Researcher: The target is a helix-turn-helix domain-containing protein from Aquiflexum, with this sequence: MEQEHVDLKSKQMKVGPIDGFIRSIRNDPRICISHIGLFTVLYHQQLEYGGQAPFPISRDEIMEAAKISSTATYFKILNQLADYGYIRYMPTYNRMKNSKVQII

The starting nanobody, numbered sequentially along its chain, is: QVQLQESGGGLVQAGGSLRLSCAASGSTFIPHFMDWDRQAPGKQRELVATINRYGNTYYADSVKGRFTISRDNAKNTVYLQMNSLKPEDTAVYYCNAVHIDRGGFWNFYWGQGTQVTVSS

In silico complex, binder last:
């Protein structure tokens, strides 16, 4: 794990994905606890794939991990994260392939 | 070395307009997010507007319909067009950029700020 760096003279900072997300949303009133929970679960899933980007997701597995019981809620929060630019969501209609997420 | 430089601030009468610019020098990337924040004396910094690399925008409720964020990729510059300005818009306006690198790290960059003063 690379250490986080803060350089006040050059007005820049380099942090890991969780810290980066939390800092980015600090002043974003569109983000609620459900978005934070889903983002955290997605990041965990990325780690399970060795940090791969993009990485595959399974709706049912992600919903279970994020404690989201409604598919309507799941897709609402997922699509909001994508629309706000915190992730890229690449859905598939092919039963032989999983949808993919990129945390960006 | 990436540096963000805000410009376009100043004194303007209520109802007037200003256009802020934020030029990114030394950049080899298009940021994932570009934001405008502001901070009035004695208040916490608040998000004003954001634009992601796909062009999706968000505006604070206090500025919706009056402010427009946009970008010019050829100049590596982001703008904030501020119309129908109110005394409540008086603040230092800061430009921020966020880039997520190939290692998965989030790189934050910020400028010095530019003063906007709206007189009644």
């Amino acid at each position: 794990m690379e250490q986080e760096h803060v350089d006040l003279k050059s007005k820049q900072m380099k942090v890991g994905p969780i810290d980066g997300f939390i800092r980015s949303i600090r002043n974003d009133p569109r983000i609620c606890i459900s978005h934070i929970g889903l983002f955290t679960v997605l990041y965990h899933q990325q780690l399970e794939y060795g940090g791969q980007a993009p990485f595959p997701i399974s709706r049912d597995e992600i919903m279970e991990a994020a404690k989201i019981s409604s598919t309507a809620t799941y897709f609402k929060i997922l699509n909001q994260l994508a629309d706000y630019g915190y992730i890229r969501y690449m859905p598939t209609y092919n039963r032989m392939k999983n949808s993919k997420v990129q945390i960006i | 070395q990436v540096q963000l430089q805000e410009s376009g601030g100043g004194l303007v009468q209520a109802g007037g307009s200003l256009r802020l610019s934020c030029a990114a020098s030394g950049s080899t990337f298009i940021p994932h997010f570009m934001d405008w924040d502001r901070q009035a004396p004695g208040k916490q910094r608040e998000l004003v507007a954001t634009i992601n690399r796909y062009g999706n925008t968000y505006y604070a409720d206090s500025v919706k319909g009056r402010f427009t964020i946009s970008r010019d990729n050829a100049k590596n510059t982001v703008y904030l067009q501020m119309n129908s300005l109110k005394p409540e818009d008086t603040a230092v306006y800061y430009c921020n950029a966020v880039h997520i690198d190939r290692g998965g790290f989030w790189n934050f960059y910020w400028g010095q700020g530019t003063q906007v003063t709206v007189s009644s």

Modeller: Every structure and outcome here comes from a structure prediction model, with no binding measurements behind it.

Researcher: What happens with Tyr54Asp in the binder's CDR2 and Gly104Val in its CDR3?

Modeller: Predicted binding is weaker. Tyr54 only grazes target Arg88, and Gly104 only grazes target Pro17, yet the variant cannot be placed reliably. Valine may restrict a loop that needs glycine's flexibility, but either replacement could be responsible.

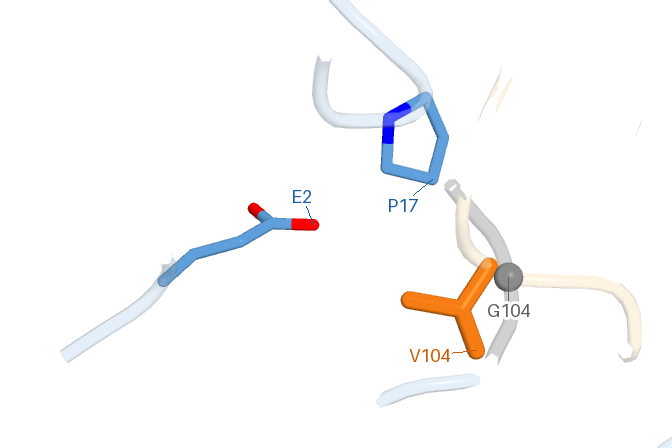
Gly104Val is shown near target Glu2 and Pro17, with the old side chain gray, the new one orange and target residues blue. Here and below, any dashes link polar atoms that lie close in one sampled model; a bond that most other predictions lack is treated as absent in the text.

Researcher: How about Phe33Arg in CDR1?

Modeller: Predicted affinity is essentially unchanged. Phenylalanine rests against target Gly85 and Tyr86, whereas arginine hydrogen-bonds to that tyrosine and the backbone of target Ser24. Binder Trp106 also picks up target Ile104. Polar bonds seem to offset the lost ring packing, and the starting design remains the parent.

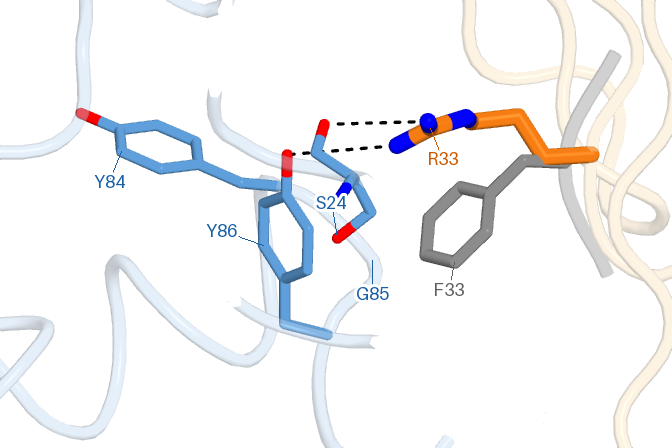
Phe33Arg is shown with target Ser24, Gly85 and Tyr86.

Researcher: And Phe33Tyr, together with Val98Ile in CDR3?

Modeller: The calculation disfavors the pair, and no trustworthy binding arrangement emerges. Tyrosine adds a hydroxyl to the ring beside target Gly85 and Tyr86, while isoleucine enlarges a residue that just brushes target Ser24. These contacts don't explain why such modest changes fare worse.

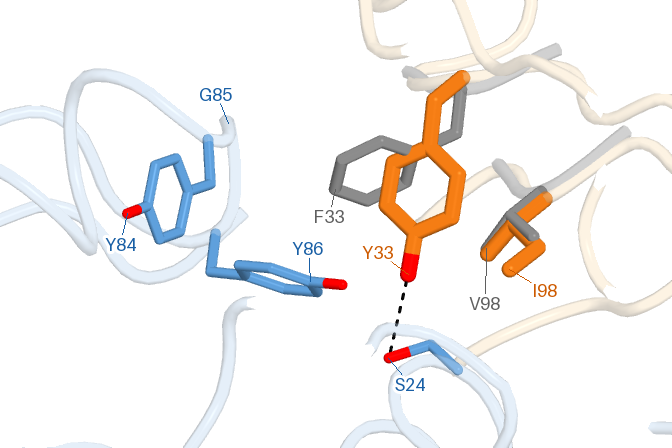
Phe33Tyr and Val98Ile are shown near target Ser24, Gly85 and Tyr86.

Researcher: What do Asn107Glu and Phe108His do in CDR3?

Modeller: Predicted binding is much weaker, and the complex becomes uncertain. In the parent, Asn107 lies against target Lys14. Phe108 forms a backbone hydrogen bond with target Met13 and nestles among Met13, Val15, Gly20 and Arg23. Histidine's smaller, polar ring may suit that largely nonpolar patch poorly, though the glutamate could contribute.

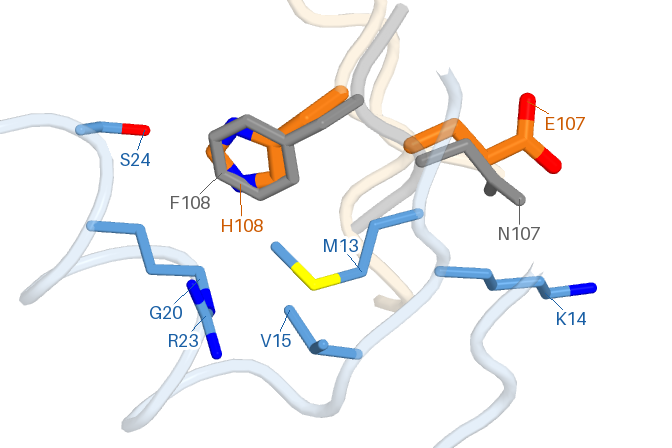
Asn107Glu and Phe108His are shown with target Met13, Lys14, Val15 and Arg23.

Researcher: Suppose Phe108His comes with Tyr54Ser and Tyr58Pro in CDR2.

Modeller: That variant is predicted to bind far worse, with no dependable placement. Proline removes the ring that meets target Pro29 and Arg30 and may distort the binder's strand, while serine shortens the side chain near target Arg88. Histidine is shared with the previous variant, making it a suspect, but its effect isn't isolated.

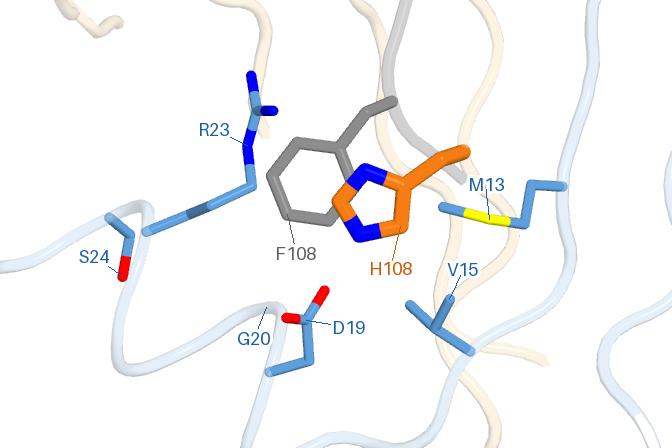
Phe108His is shown among target Met13, Val15, Gly20 and Arg23.

Researcher: What about Tyr54Leu with Phe105Trp in CDR3?

Modeller: Predicted affinity is higher, and this becomes the parent. Phe105 reaches target Glu2 and Lys14. Tryptophan spreads across the target's Met1 through Glu4 and Lys14 through Gly16, while Leu54 makes no lasting contact. The broader ring is a plausible explanation, although the two replacements come together.

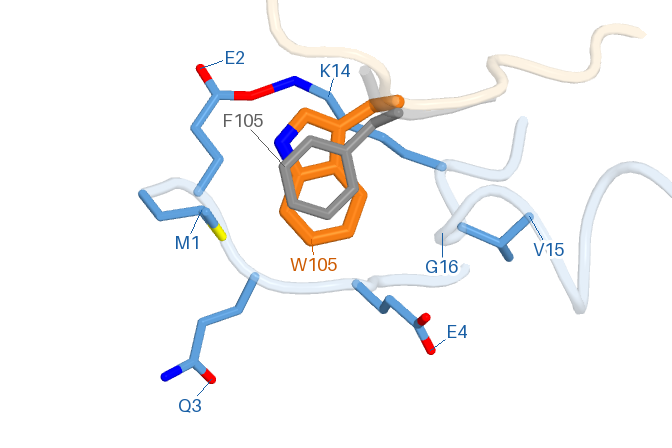
Phe105Trp is shown with target Met1 through Glu4 and Lys14 through Gly16.

Researcher: How does the combination of Phe33Arg, Val98Tyr and Trp106Tyr fare?

Modeller: It is favored by the calculation, so all three carry forward. Arg33 again bonds to target Ser24 and Tyr86, and Tyr98 settles against Ser24, which valine hardly reached. In CDR3, Tyr106 keeps tryptophan's backbone bond to target Val15 and its packing with Pro17, Gly20 and Phe21, but gives up Phe39. Binder Asn56 loses its bond to the backbone of target Asp83. Arginine alone was neutral earlier, so the gain probably involves one or both tyrosines.

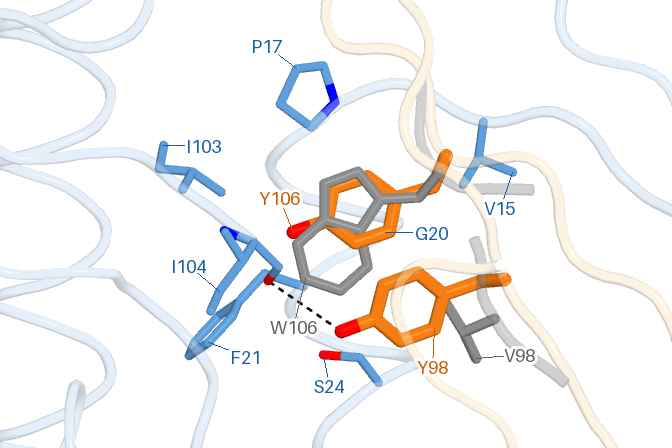
Trp106Tyr and Val98Tyr are shown with target Val15, Pro17, Gly20, Phe21 and Ser24.

Researcher: What does Tyr106Ser do on its own?

Modeller: Predicted affinity is far lower, and the binder has no reliable position on the target. Serine is too short to cover target Pro17, Gly20 and Phe21. It could still make the backbone bond to Val15, which suggests that the side chain's packing is what matters here.

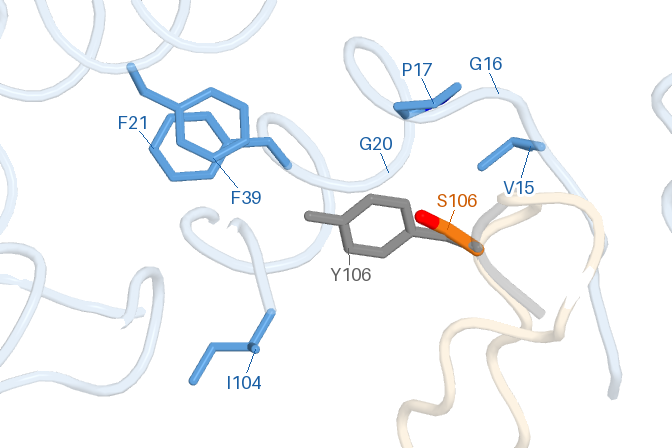
Tyr106Ser is shown near target Val15, Pro17, Gly20 and Phe21.

Researcher: And Tyr106Lys?

Modeller: It is predicted to bind worse, though by less than serine. Lysine keeps the Val15 backbone bond and the Gly20 contact, and adds a hydrogen bond to the backbone of target Ile104. It loses Pro17 and Phe21. Binder Trp105 takes up Pro17, while Tyr98 slips off target Ser24. A long, flexible chain seems to replace a flat ring only partly.

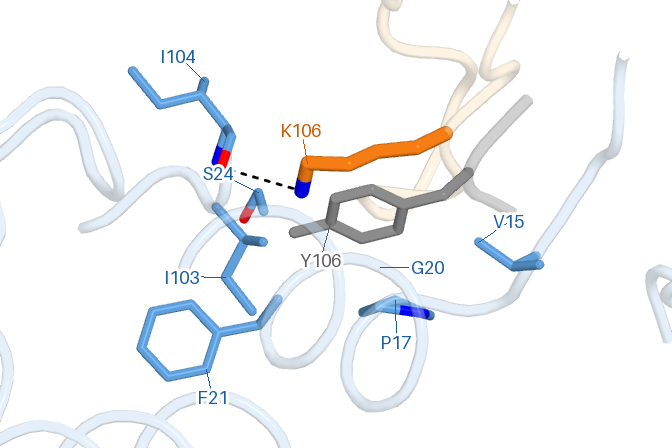
Tyr106Lys is shown with target Val15, Pro17, Gly20, Phe21 and Ile104.

Researcher: What comes of Tyr109His, at the end of CDR3?

Modeller: Predicted binding stays about the same, and the parent keeps tyrosine. Both rings lean against target Gln12, a polar neighbor that apparently accepts either.

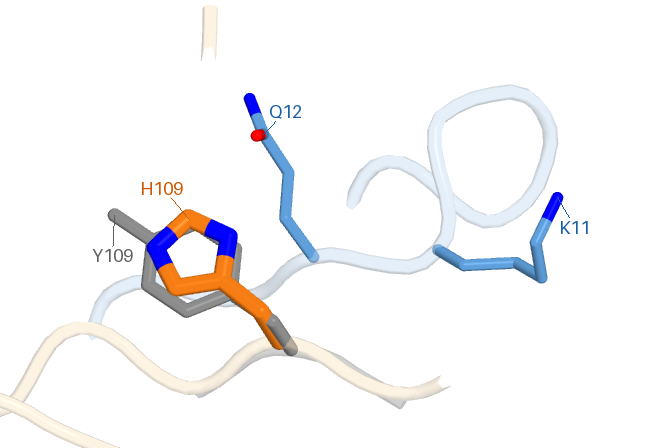
Tyr109His is shown beside target Lys11 and Gln12.

Researcher: How about Tyr58Asp, Trp105Tyr and Asn107Trp together?

Modeller: Predicted affinity is lower. Asp58 loses tyrosine's contact with target Arg30, despite having the complementary charge. Tyr105 gains a hydrogen bond to target Glu2 but no longer covers Glu4 or Val15. Trp107 meets target Lys14 as asparagine did, while binder Asp101 loses its salt bridge to that lysine. Any of these losses could contribute.

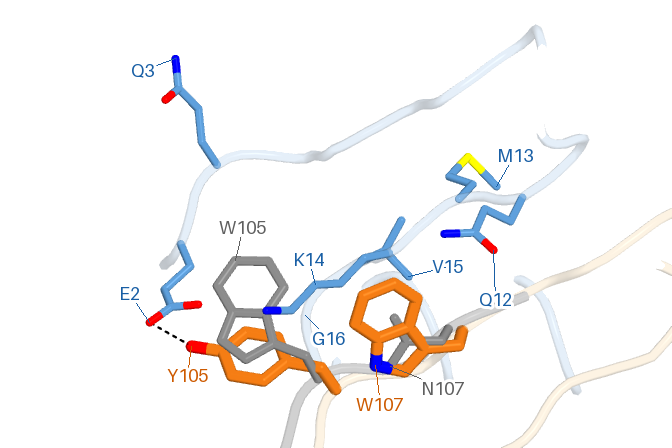
Trp105Tyr and Asn107Trp are shown with target Glu2, Lys14, Val15 and Gly16.

Researcher: What is the effect of Phe108Tyr?

Modeller: It is disfavored by the calculation. The ring retains target Met13, Val15 and Arg23, and the backbone bond survives. Packing against target Gly20 and Ser24 gives way to hydrogen bonds with their backbones, and binder Gln1 loses a bond to target Ser10. Burying a hydroxyl may cost more than the new bonds repay, consistent with a site that prefers a nonpolar ring.

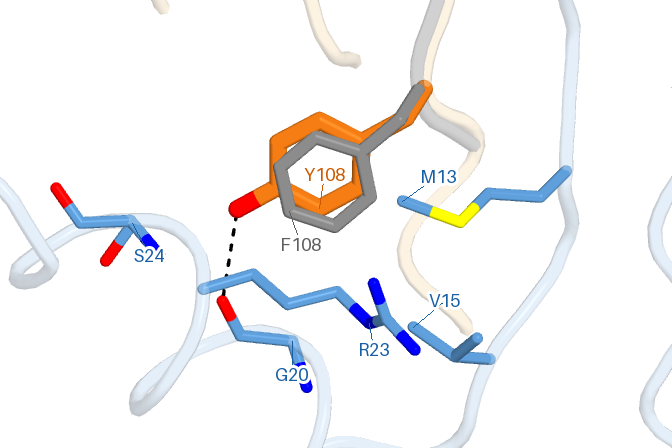
Phe108Tyr is shown among target Met13, Val15, Gly20, Arg23 and Ser24.

Researcher: And Tyr58Val with Ile100Leu and Tyr106Phe in CDR3?

Modeller: Predicted binding is far weaker, leaving the arrangement unresolved. Valine removes the ring beside target Arg30, leucine reshapes the side chain against target Ile103 and Ile104, and phenylalanine drops the hydroxyl from the ring over Pro17, Gly20 and Phe21. The cause can't be singled out, but staying hydrophobic evidently isn't enough.

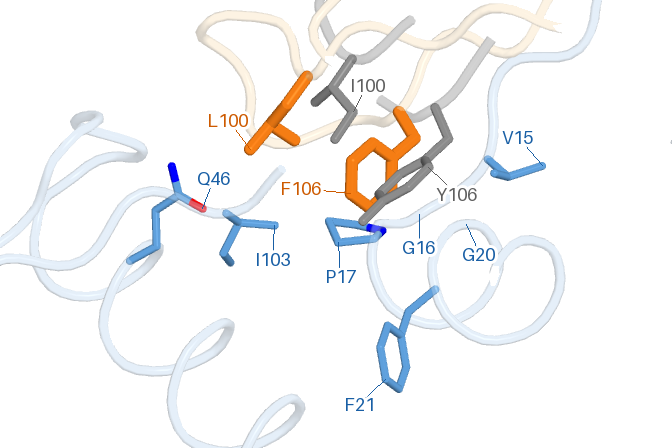
Tyr106Phe and Ile100Leu are shown near target Pro17, Gly20, Phe21 and Ile103.

Researcher: What happens with Arg53Ile in CDR2?

Modeller: This variant is predicted to bind better and becomes the parent. Arginine has no persistent partner, whereas isoleucine meets target Ile104, a good hydrophobic match. The surrounding loop also engages. Binder Asn52 bonds to the backbone of target Gly85, Asn56 rests against that glycine, and Leu54 reaches target Arg88. The new contact may help seat CDR2 as a whole.

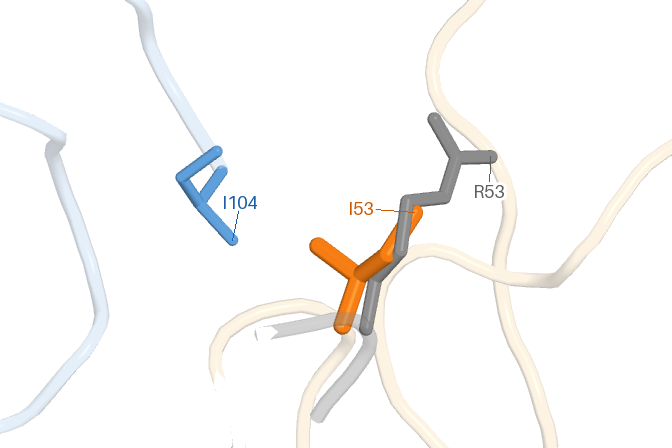
Arg53Ile is shown beside target Ile104.

Researcher: Then Ile53Val?

Modeller: Predicted affinity is about level, so isoleucine stays. Valine also reaches target Ile104, suggesting that a branched nonpolar side chain is sufficient and the extra carbon adds little.

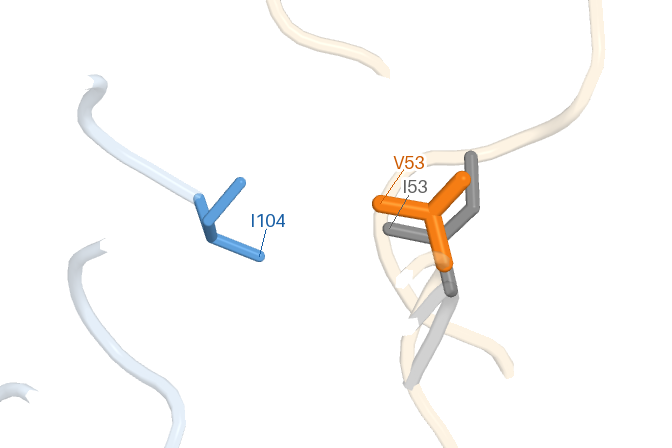
Ile53Val is shown beside target Ile104.

Researcher: What about Tyr98Gly?

Modeller: The calculation strongly disfavors it. In this parent, Tyr98 lies against target Ser24 and Ile104 and hydrogen-bonds to the latter's backbone. Glycine does none of this. Binder Ile53 and Asn56 also lose their hold on target Ile104 and Gly85, although Arg33 gains packing with Tyr86. The tyrosine seems to support the neighboring contacts as well as its own.

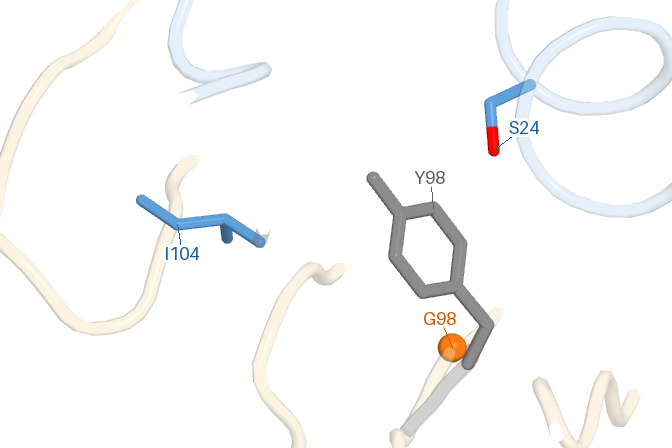
Tyr98Gly is shown with target Ser24 and Ile104.

Researcher: And Arg33His with Tyr98Gln?

Modeller: Predicted binding is much weaker. His33 bonds to the backbones of target Gly85 and Ile104 in place of Ser24 and Tyr86, while Gln98 only skims Ser24 and Ile104. Binder Asn56 regains target Asp83, but the CDR2 contacts with Gly85 and Ile104 disappear. The resemblance to the glycine variant points toward loss of the ring at 98, though histidine may share the blame.

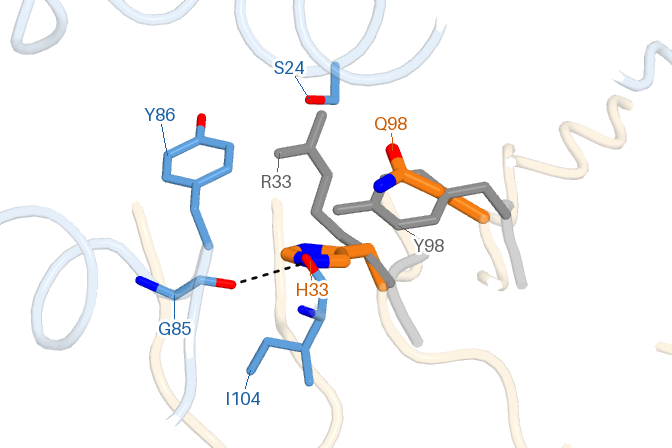
Arg33His and Tyr98Gln are shown with target Ser24, Gly85, Tyr86 and Ile104.

Researcher: Which design comes out best overall?

Modeller: The one carrying Phe33Arg, Arg53Ile, Tyr54Leu, Val98Tyr, Phe105Trp and Trp106Tyr. It is predicted to bind far better than the start, with a confidently modelled interface. Its sequence is: QVQLQESGGGLVQAGGSLRLSCAASGSTFIPHRMDWDRQAPGKQRELVATINILGNTYYADSVKGRFTISRDNAKNTVYLQMNSLKPEDTAVYYCNAYHIDRGGWYNFYWGQGTQVTVSS

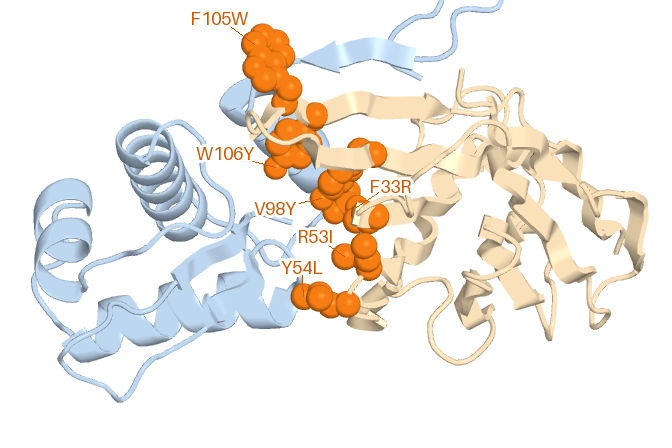
The whole final complex is shown with the target pale blue, the binder pale orange and the side chains that differ from the start as orange spheres.

Researcher: So what does this target want from a binder?

Modeller: The predictions favor backbone pairing of binder residues 106, 108 and 110 with target Val15, Met13 and Lys11, reinforced by aromatic side chains. That means tyrosine or tryptophan at 106 over the helix bearing Pro17, Gly20 and Phe21, phenylalanine at 108, and probably tryptophan at 105. Around target Ser24 and Ile104, they favor tyrosine at binder position 98 and isoleucine or valine at 53. Position 33 accepted arginine or phenylalanine early on, and 109 accepts tyrosine or histidine. Tyr58 and the Asp101 salt bridge to target Lys14 look worth keeping, though neither is changed in isolation.

The predictions argue against stripping the ring from 98 or 106, or making 108 more polar. At both 106 and 108, variants that gain hydrogen bonds while losing close packing have lower predicted affinity.